The target is the mycothiol maleylpyruvate isomerase N-terminal domain-containing protein from Actinopolymorpha pittospori.

Target sequence: MNVLGAVLKAKYDYPNLLALRAGTERHPDLSWTAAGYAAHLADTLRLWSERLVGAYVSGVVDVVPCDPDLLAQVRGYNQMSVGAVLWSVEEAANSWIEAAPEAIKNNVVLRVVTGPGDSPRRW

Starting binder sequence: MSEEEEIEELEEELEELEEEIEEAEEEEDEEVIVTDPDVVSAPSIVLAPLKTLKMIIAAELREVKRRRRRR

This is the structural model for those sequences.
């Protein structure tokens, strides 16, 4: 799956997929509800949209990784309603769609500054 | 489609998702080149939607198995 595929799935498929009771269920092997993971997609899309704008407006191309567990705690991924998540996902998708053409025009390349080796992503 | 066939298809789909998630978890967002929206790939962006799908498929699998156990 690529970023455009993720944006399209969030915008067109999630309204139906998350409405099927699975949107708020928990699974013992995963940290968040399905809606919680969709909320994280929205936060990530907004973050990357802002990174793109920062690059072509201000020349800031070095970015730091986010902390998904801290975001989940602060934003309450496991407690977010499906309706709130769907709204957030649509807004984030639109932000990406608005930022990407200008970033392409400017040949933006972003560099994620990683710390001393993050462990596998288990969130 | 029979319940057994449905279970087999869901289990296969879940296995494919788990492989894709593992691949994404091993990759890092070191450099993101935006040359075409269709080819932009950032593992940190795609991991959440993959896990969203895993949750949905796992829930469906549990439901089908629950219905099969009904007598």
């Amino acid at each position: 799956m690529n970023v455009l595929g993720a944006v399209l799935k969030a915008k067109y498929d999630y309204p139906n997929l998350l409405a099927l009771r699975a949107g708020t269920e928990r699974h013992p092997d995963l940290s968040w509800t399905a809606a919680g993971y969709a909320a994280h997609l929205a936060d990530t899309l907004r973050l990357w949209s802002e990174r793109l704008v920062g690059a072509y407006v201000s020349g800031v191309v070095d970015v730091v990784p986010c902390d998904p567990d801290l975001l989940a705690q602060v934003r309450g991924y496991n407690q977010m309603s499906v309706g709130a998540v769907l709204w957030s996902v649509e807004e984030a998708a639109n932000s990406w769609i608005e930022a990407a053409p200008e970033a392409i025009k400017n040949n933006v390349v972003l560099r994620v500054v990683t710390g001393p080796g993050d462990s596998p992503r288990r969130w | 489609m029979s319940e057994e066939e449905e279970i087999e298809e869901l289990e296969e789909e879940l296995e494919e998702l788990e492989e894709e998630i593992e691949e994404a978890e091993e990759e890092e967002d070191e450099e993101v080149i935006v040359t075409d929206p269709d080819v932009v790939s950032a593992p940190s962006i795609v991991l959440a939607p993959l896990k969203t799908l895993k949750m949905i498929i796992a829930a469906e699998l549990r439901e089908v198995k629950r219905r099969r156990r009904r007598r």

Every structure and binding outcome here comes from computation, and none has been measured.

## Step 1: positions 47 and 53

Q: What happens when the binder's second helix takes L47→Y and L53→K?

A: The pair is predicted to be very harmful, and the starting design remains the incumbent, the best so far. Binder L47 rests against target W123, and L53 against target K9, but the variant has no reliable placement. Tyrosine may be too bulky, or the new lysine may repel K9.

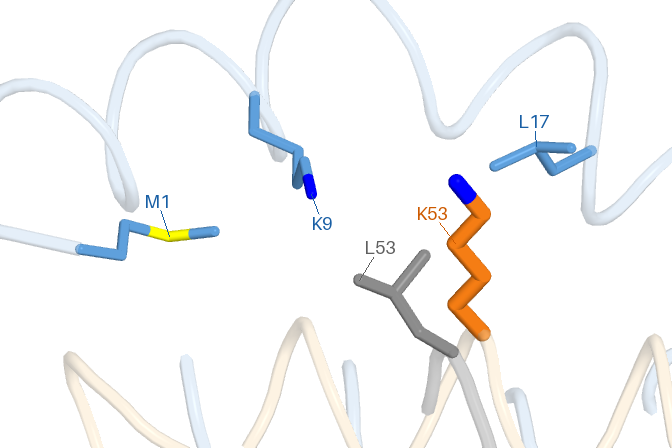
L53→K near target M1, K9 and L17, with the old side chain gray, the new one orange and target residues blue. In every panel, a dashed line is a polar contact in that particular model; the discussion ignores those that don't recur across predictions.

## Step 2: positions 41 and 55

Q: How do S41→N, in a binder loop, and M55→L, in the second helix, fare?

A: Together they are predicted to be very helpful, and both enter the incumbent. Neither serine nor asparagine at 41 holds a steady target contact. Leucine keeps methionine's contacts with target R26, H27, L30, A34 and Y37 and adds T33. The pose shifts, and binder T52 gains a hydrogen bond to the backbone of target A34. A compact, branched hydrophobe may seat the helix better, though N41 could also contribute.

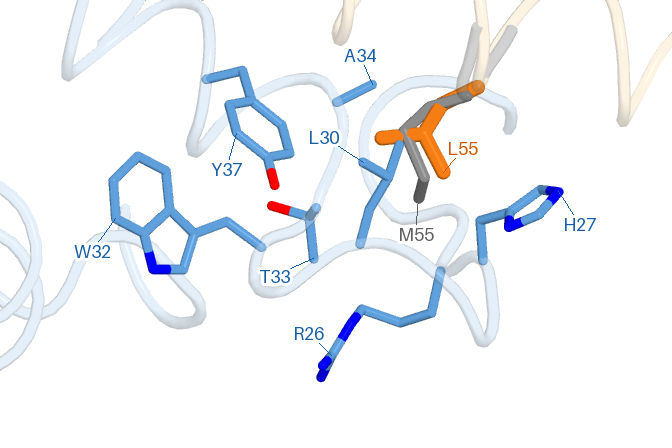
M55→L among target R26, H27, L30, T33, A34 and Y37.

## Step 3: positions 38 and 49

Q: What about D38→N in the binder's loop, with P49→I in its second helix?

A: This change is predicted to be harmless, with no real gain, so the incumbent stays. N38 grazes target M1 and N2, where aspartate has no lasting contact. I49 keeps proline's packing against target A6 and L41 but loses M1. That patch seems to accept either nonpolar side chain.

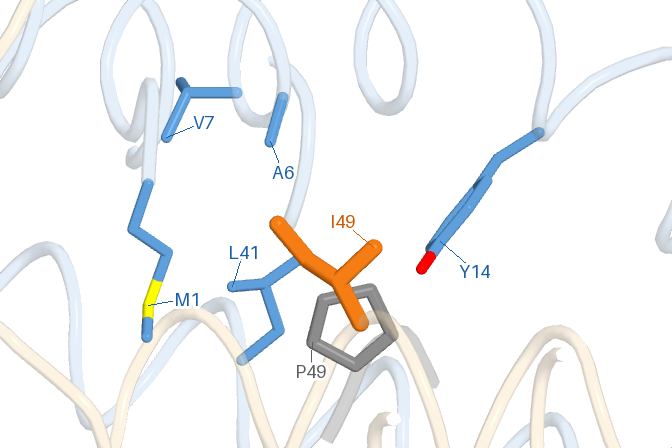
P49→I near target M1, A6 and L41.

## Step 4: positions 33 and 54

Q: Suppose the binder's strand takes I33→A and its second helix K54→R?

A: The prediction is very harmful, and neither is kept. Binder I33 only brushes target V109, while K54 lies against target H27 and L30. The variant finds no dependable pose. Alanine favors strands less than isoleucine does, and arginine has a broader tip than lysine, but the contacts do not settle the cause.

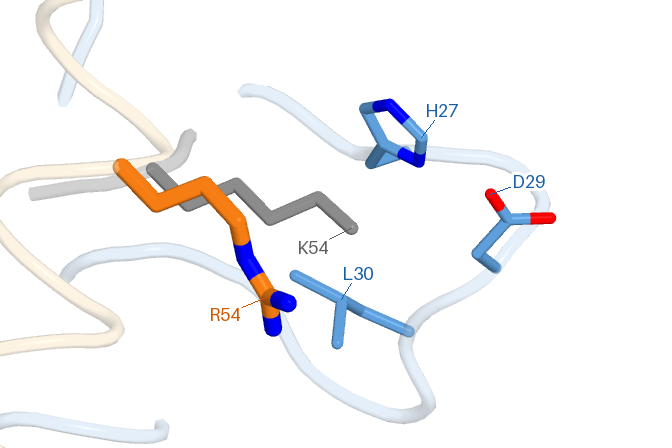
K54→R, overlaid on the earlier pose, near target H27, D29 and L30.

## Step 5: positions 40 and 55

Q: Where do the binder mutations V40→T and L55→N lead?

A: They are predicted to be very harmful and are dropped. V40, in the loop, touches target V3, and L55 nestles among target residues including L30, A34 and Y37. The variant cannot be placed with confidence. Both mutations roughly preserve size while adding polarity, so these sites may offer polar groups little in return for leaving water.

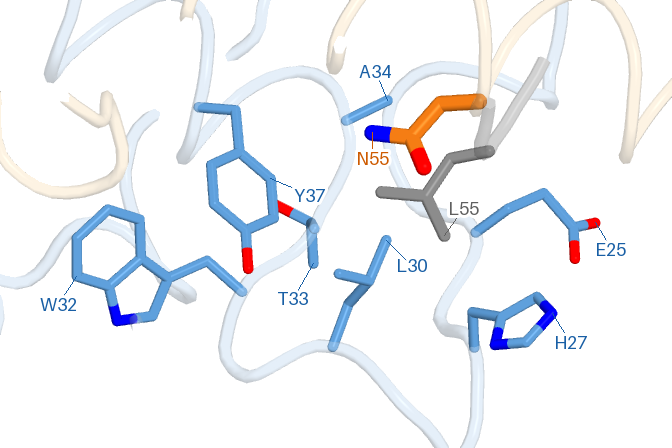
L55→N, overlaid on the earlier pose, near target H27, L30, A34 and Y37.

## Step 6: positions 36 and 62

Q: What follows from D36→E in the binder's loop and R62→Q in its second helix?

A: A very harmful effect is predicted, so the incumbent holds. Position 36 loses its faint touch on target I104. Binder R62 forms a salt bridge with target E25, whereas Q62 packs against and hydrogen-bonds to target H27 in a shifted pose. The lost charge pair is a plausible cause, since it may anchor this part of the helix.

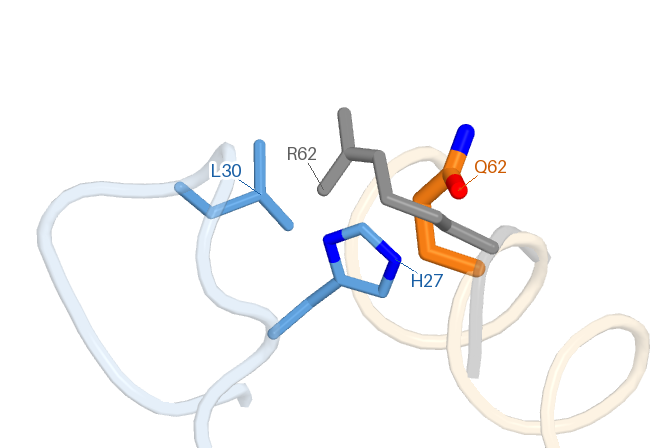
R62→Q near target H27 and L30, with the old binder overlaid on the new pose.

## Step 7: positions 27 and 40

Q: How does the binder respond to the loop mutations E27→I and V40→M?

A: The pair is predicted to be helpful, and both are carried forward. E27 has no stable contact, while the backbone of I27 hydrogen-bonds to target R121. M40 keeps valine's contact with target V3, adds a backbone hydrogen bond to it, and reaches target W96. Binder E30 also pairs its backbone with target V112. Methionine's length plausibly suits the hydrophobic V3 and W96 patch, although either mutation could drive the gain.

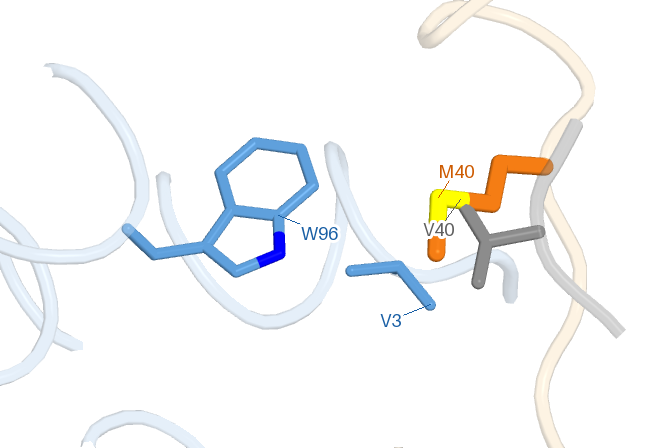
V40→M beside target V3 and W96.

## Step 8: positions 26 and 55

Q: What do two aromatics do, E26→Y in the binder's first helix and L55→F in its second?

A: They are predicted to be very harmful and are set aside. Y26 packs against target P120 and hydrogen-bonds to R122, which glutamate only skims. F55 trades target H27 and Y37 for E25 and R26, and binder T52 loses its hold on target A34. The ring may be too large to let the helix settle.

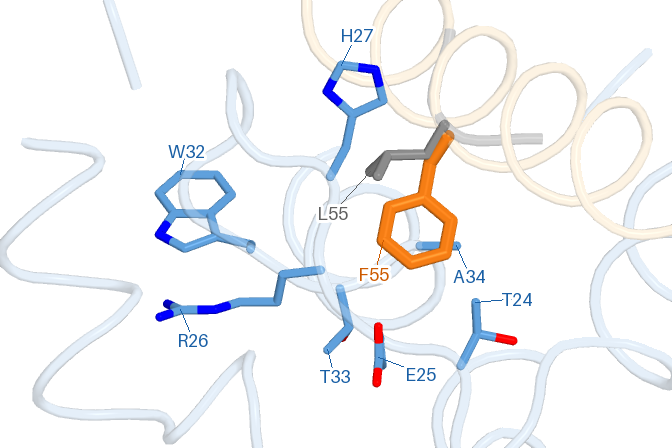
L55→F near target E25, R26, H27, T33 and A34.

## Step 9: positions 48 and 51

Q: And if the binder's second helix takes A48→M and K51→M?

A: Very harmful is the prediction, leaving the incumbent in place. Binder A48 is tucked against target Y37, H40, L41 and W123. K51 lies along target L30, Y37 and W123 and hydrogen-bonds to the W123 backbone. No credible pose emerges for the variant. Methionine probably crowds the alanine site, and at 51 it lacks lysine's hydrogen-bonding amine.

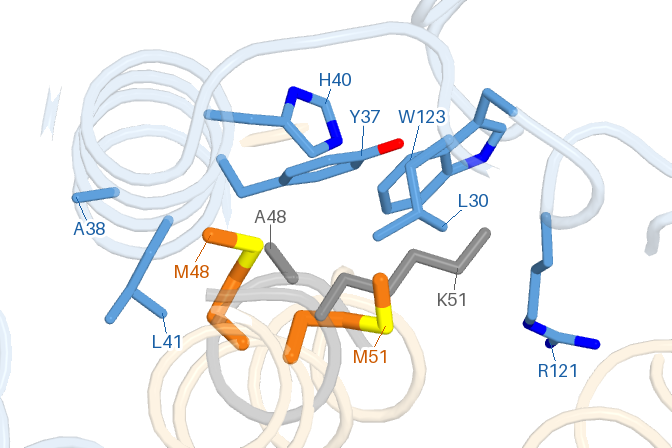
A48→M and K51→M, overlaid on the earlier pose, near target Y37, H40, L41 and W123.

## Step 10: positions 40 and 55

Q: What if M40→V and L55→M restore the binder's original residues?

A: This reversal is predicted to be very harmful and is not kept. V40 only grazes target V3 and W96 and loses the backbone bond to V3. M55 keeps leucine's partners and adds target R26, so touching more residues need not mean a better fit. With I27 and N41 still present, the result supports M40, L55 or both as sources of the earlier gains.

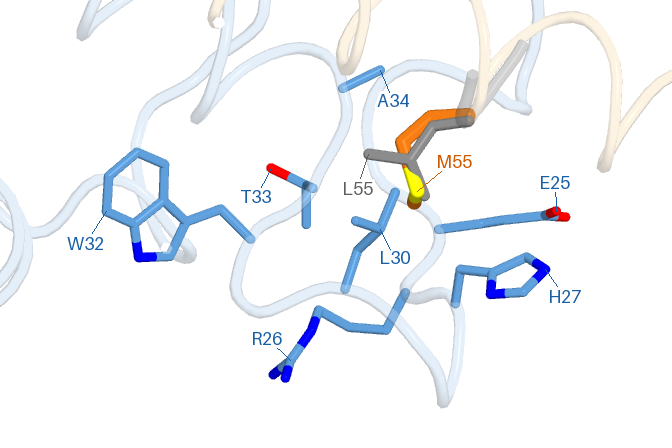
L55→M near target R26, H27, L30, T33 and A34.

## Step 11: positions 40 and 43

Q: What comes of M40→N with P43→E, early in the binder's second helix?

A: The combination is predicted to be very harmful, and the incumbent stands. The binder adopts a different pose, in which position 40 leaves target V3 and W96 and position 43 loses its light touch on target R121. Asparagine probably suits the hydrophobic patch poorly, and removing proline may also loosen the start of the helix.

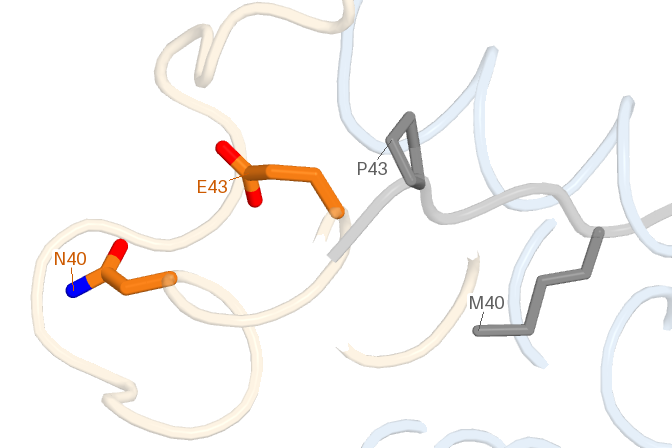
M40→N and P43→E, with the old binder overlaid on the new pose and no target residue close enough to draw.

## Step 12: positions 30 and 54

Q: How do E30→M in the binder's strand and K54→Y in its second helix compare with the incumbent?

A: They are predicted to be very harmful, so both are discarded. M30 loses the backbone pairing with target V112, and position 54 moves from target L30 to H27. Binder L47, A48 and K51 all lose contacts with target W123. Both strand and helix appear disturbed, though it is unclear which mutation is responsible.

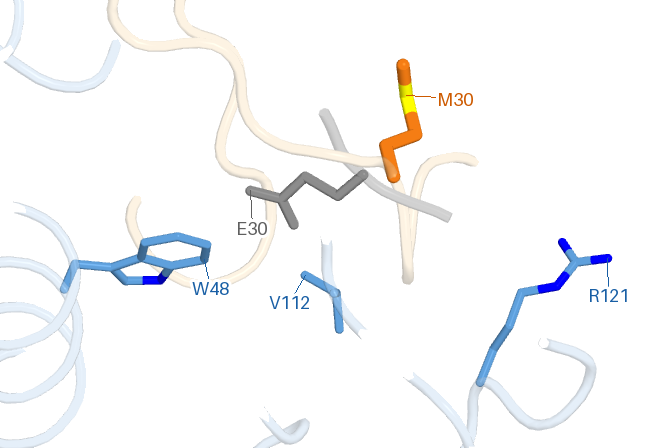
E30→M near target W48, V112 and R121.

## Step 13: positions 25 and 31

Q: What about two charge reversals, E25→R in the binder's first helix and E31→R in its strand?

A: These are predicted to be harmless but no improvement, and the incumbent is unchanged. Position 25 gives up a salt bridge with target R122 for packing and hydrogen bonds with target R121. Position 31 moves from target V109 to R111, despite the like charge. New contacts may offset the lost ones, and that salt bridge looks dispensable.

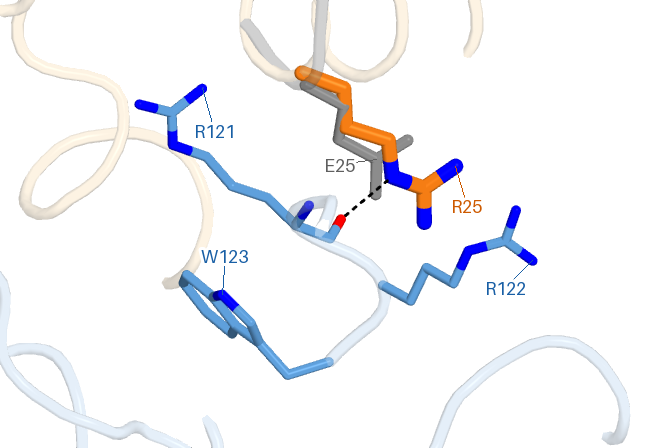
Binder E25→R near target R121, R122 and W123.

## Step 14: positions 33 and 55

Q: What is the effect of the binder mutations I33→M and L55→K?

A: The predicted effect is very harmful, and neither survives. In a different pose, M33 loses target V109, while K55 keeps target H27 and L30 but leaves T33, A34 and Y37. A charged tip probably fits poorly where leucine sits. Methionine, like alanine earlier, may also support the strand less well than isoleucine.

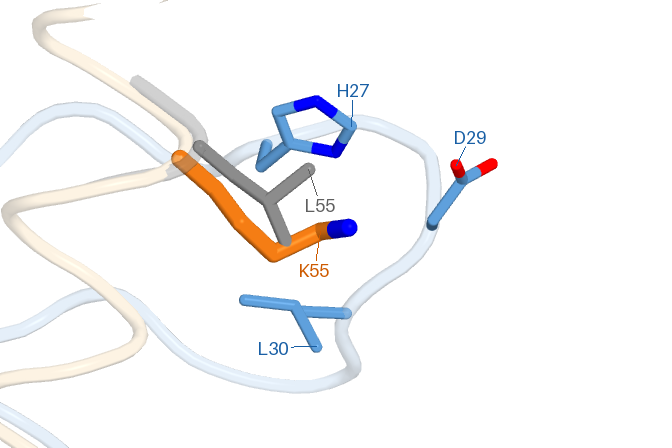
L55→K near target H27, D29 and L30, with the old binder overlaid on the new pose.

## Step 15: positions 53 and 56

Q: Suppose the binder's second helix takes L53→A and I56→K?

A: The pair is predicted to be harmful, though less severely, and is left behind. A53 loses target K9 and just skims L17, which K56 still touches as isoleucine does. Binder A48 loses target H40 and W123. Thinning this hydrophobic face may let the helix slip.

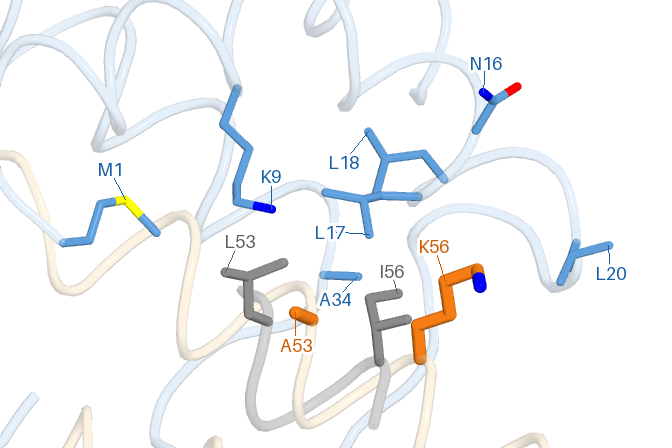
I56→K and L53→A near target K9, L17 and L18.

## Step 16: positions 25 and 51

Q: How does the binder fare with E25→R and K51→P?

A: This pairing is predicted to be very harmful, and the incumbent remains. R25 leaves target R122 for W123. P51 still touches target Y37 and W123 but loses L30 and the bond to the W123 backbone. Since E25→R is tolerated in step 13, suspicion falls on proline, which tends to distort helices.

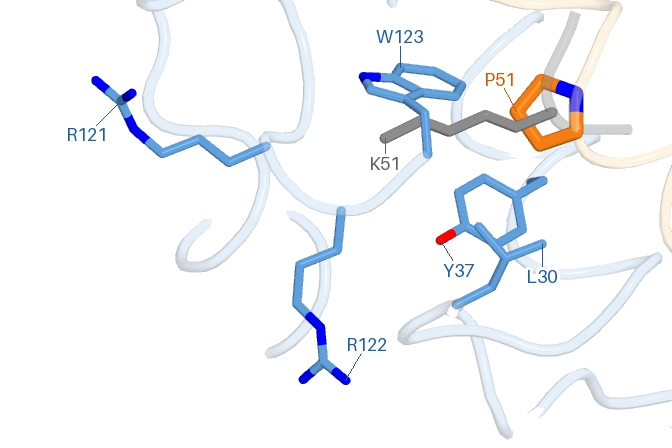
K51→P near target L30, Y37 and W123.

## What the target wants

The best design overall comes from step 7. It carries E27→I, V40→M, S41→N and M55→L, and is predicted to bind far better than the start.

Final binder sequence: MSEEEEIEELEEELEELEEEIEEAEEIEDEEVIVTDPDVMNAPSIVLAPLKTLKLIIAAELREVKRRRRRR

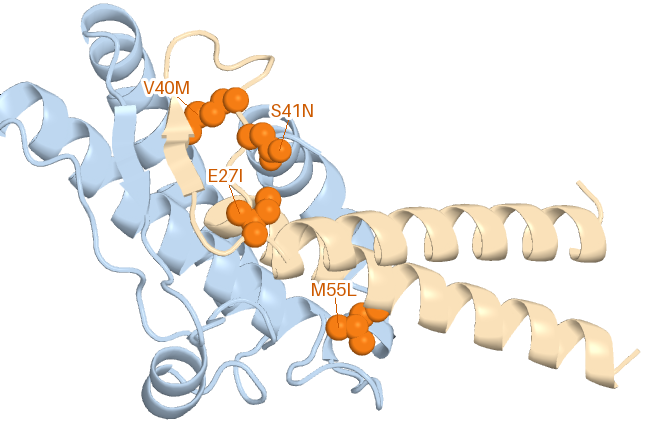
The final complex, with the target pale blue, the binder pale orange and side chains that differ from the start as orange spheres.

The predictions favor a binder whose residues 30 to 34 pair their backbone with target V108, L110 and V112, keeping isoleucine at 33, followed by a long hydrophobe at 40 against target V3 and W96.

Along the binder's second helix, they favor a small residue at 48, a nonpolar one at 49, and aliphatic side chains at 47, 53 and 56. Leucine is preferred at 55, beside target L30, A34 and Y37. Polar anchors complete the fit: binder K51 to the backbone of target W123, T52 to the backbones of target A34 and A38, and R62 to target E25.

Binder positions 25, 31 and 38 appear more forgiving. The predictions disfavor polar residues at 40, polar or aromatic ones at 55, extra bulk at 48 or 54, and proline at 51. Because every mutation is tested with a partner, each single-position preference remains an inference.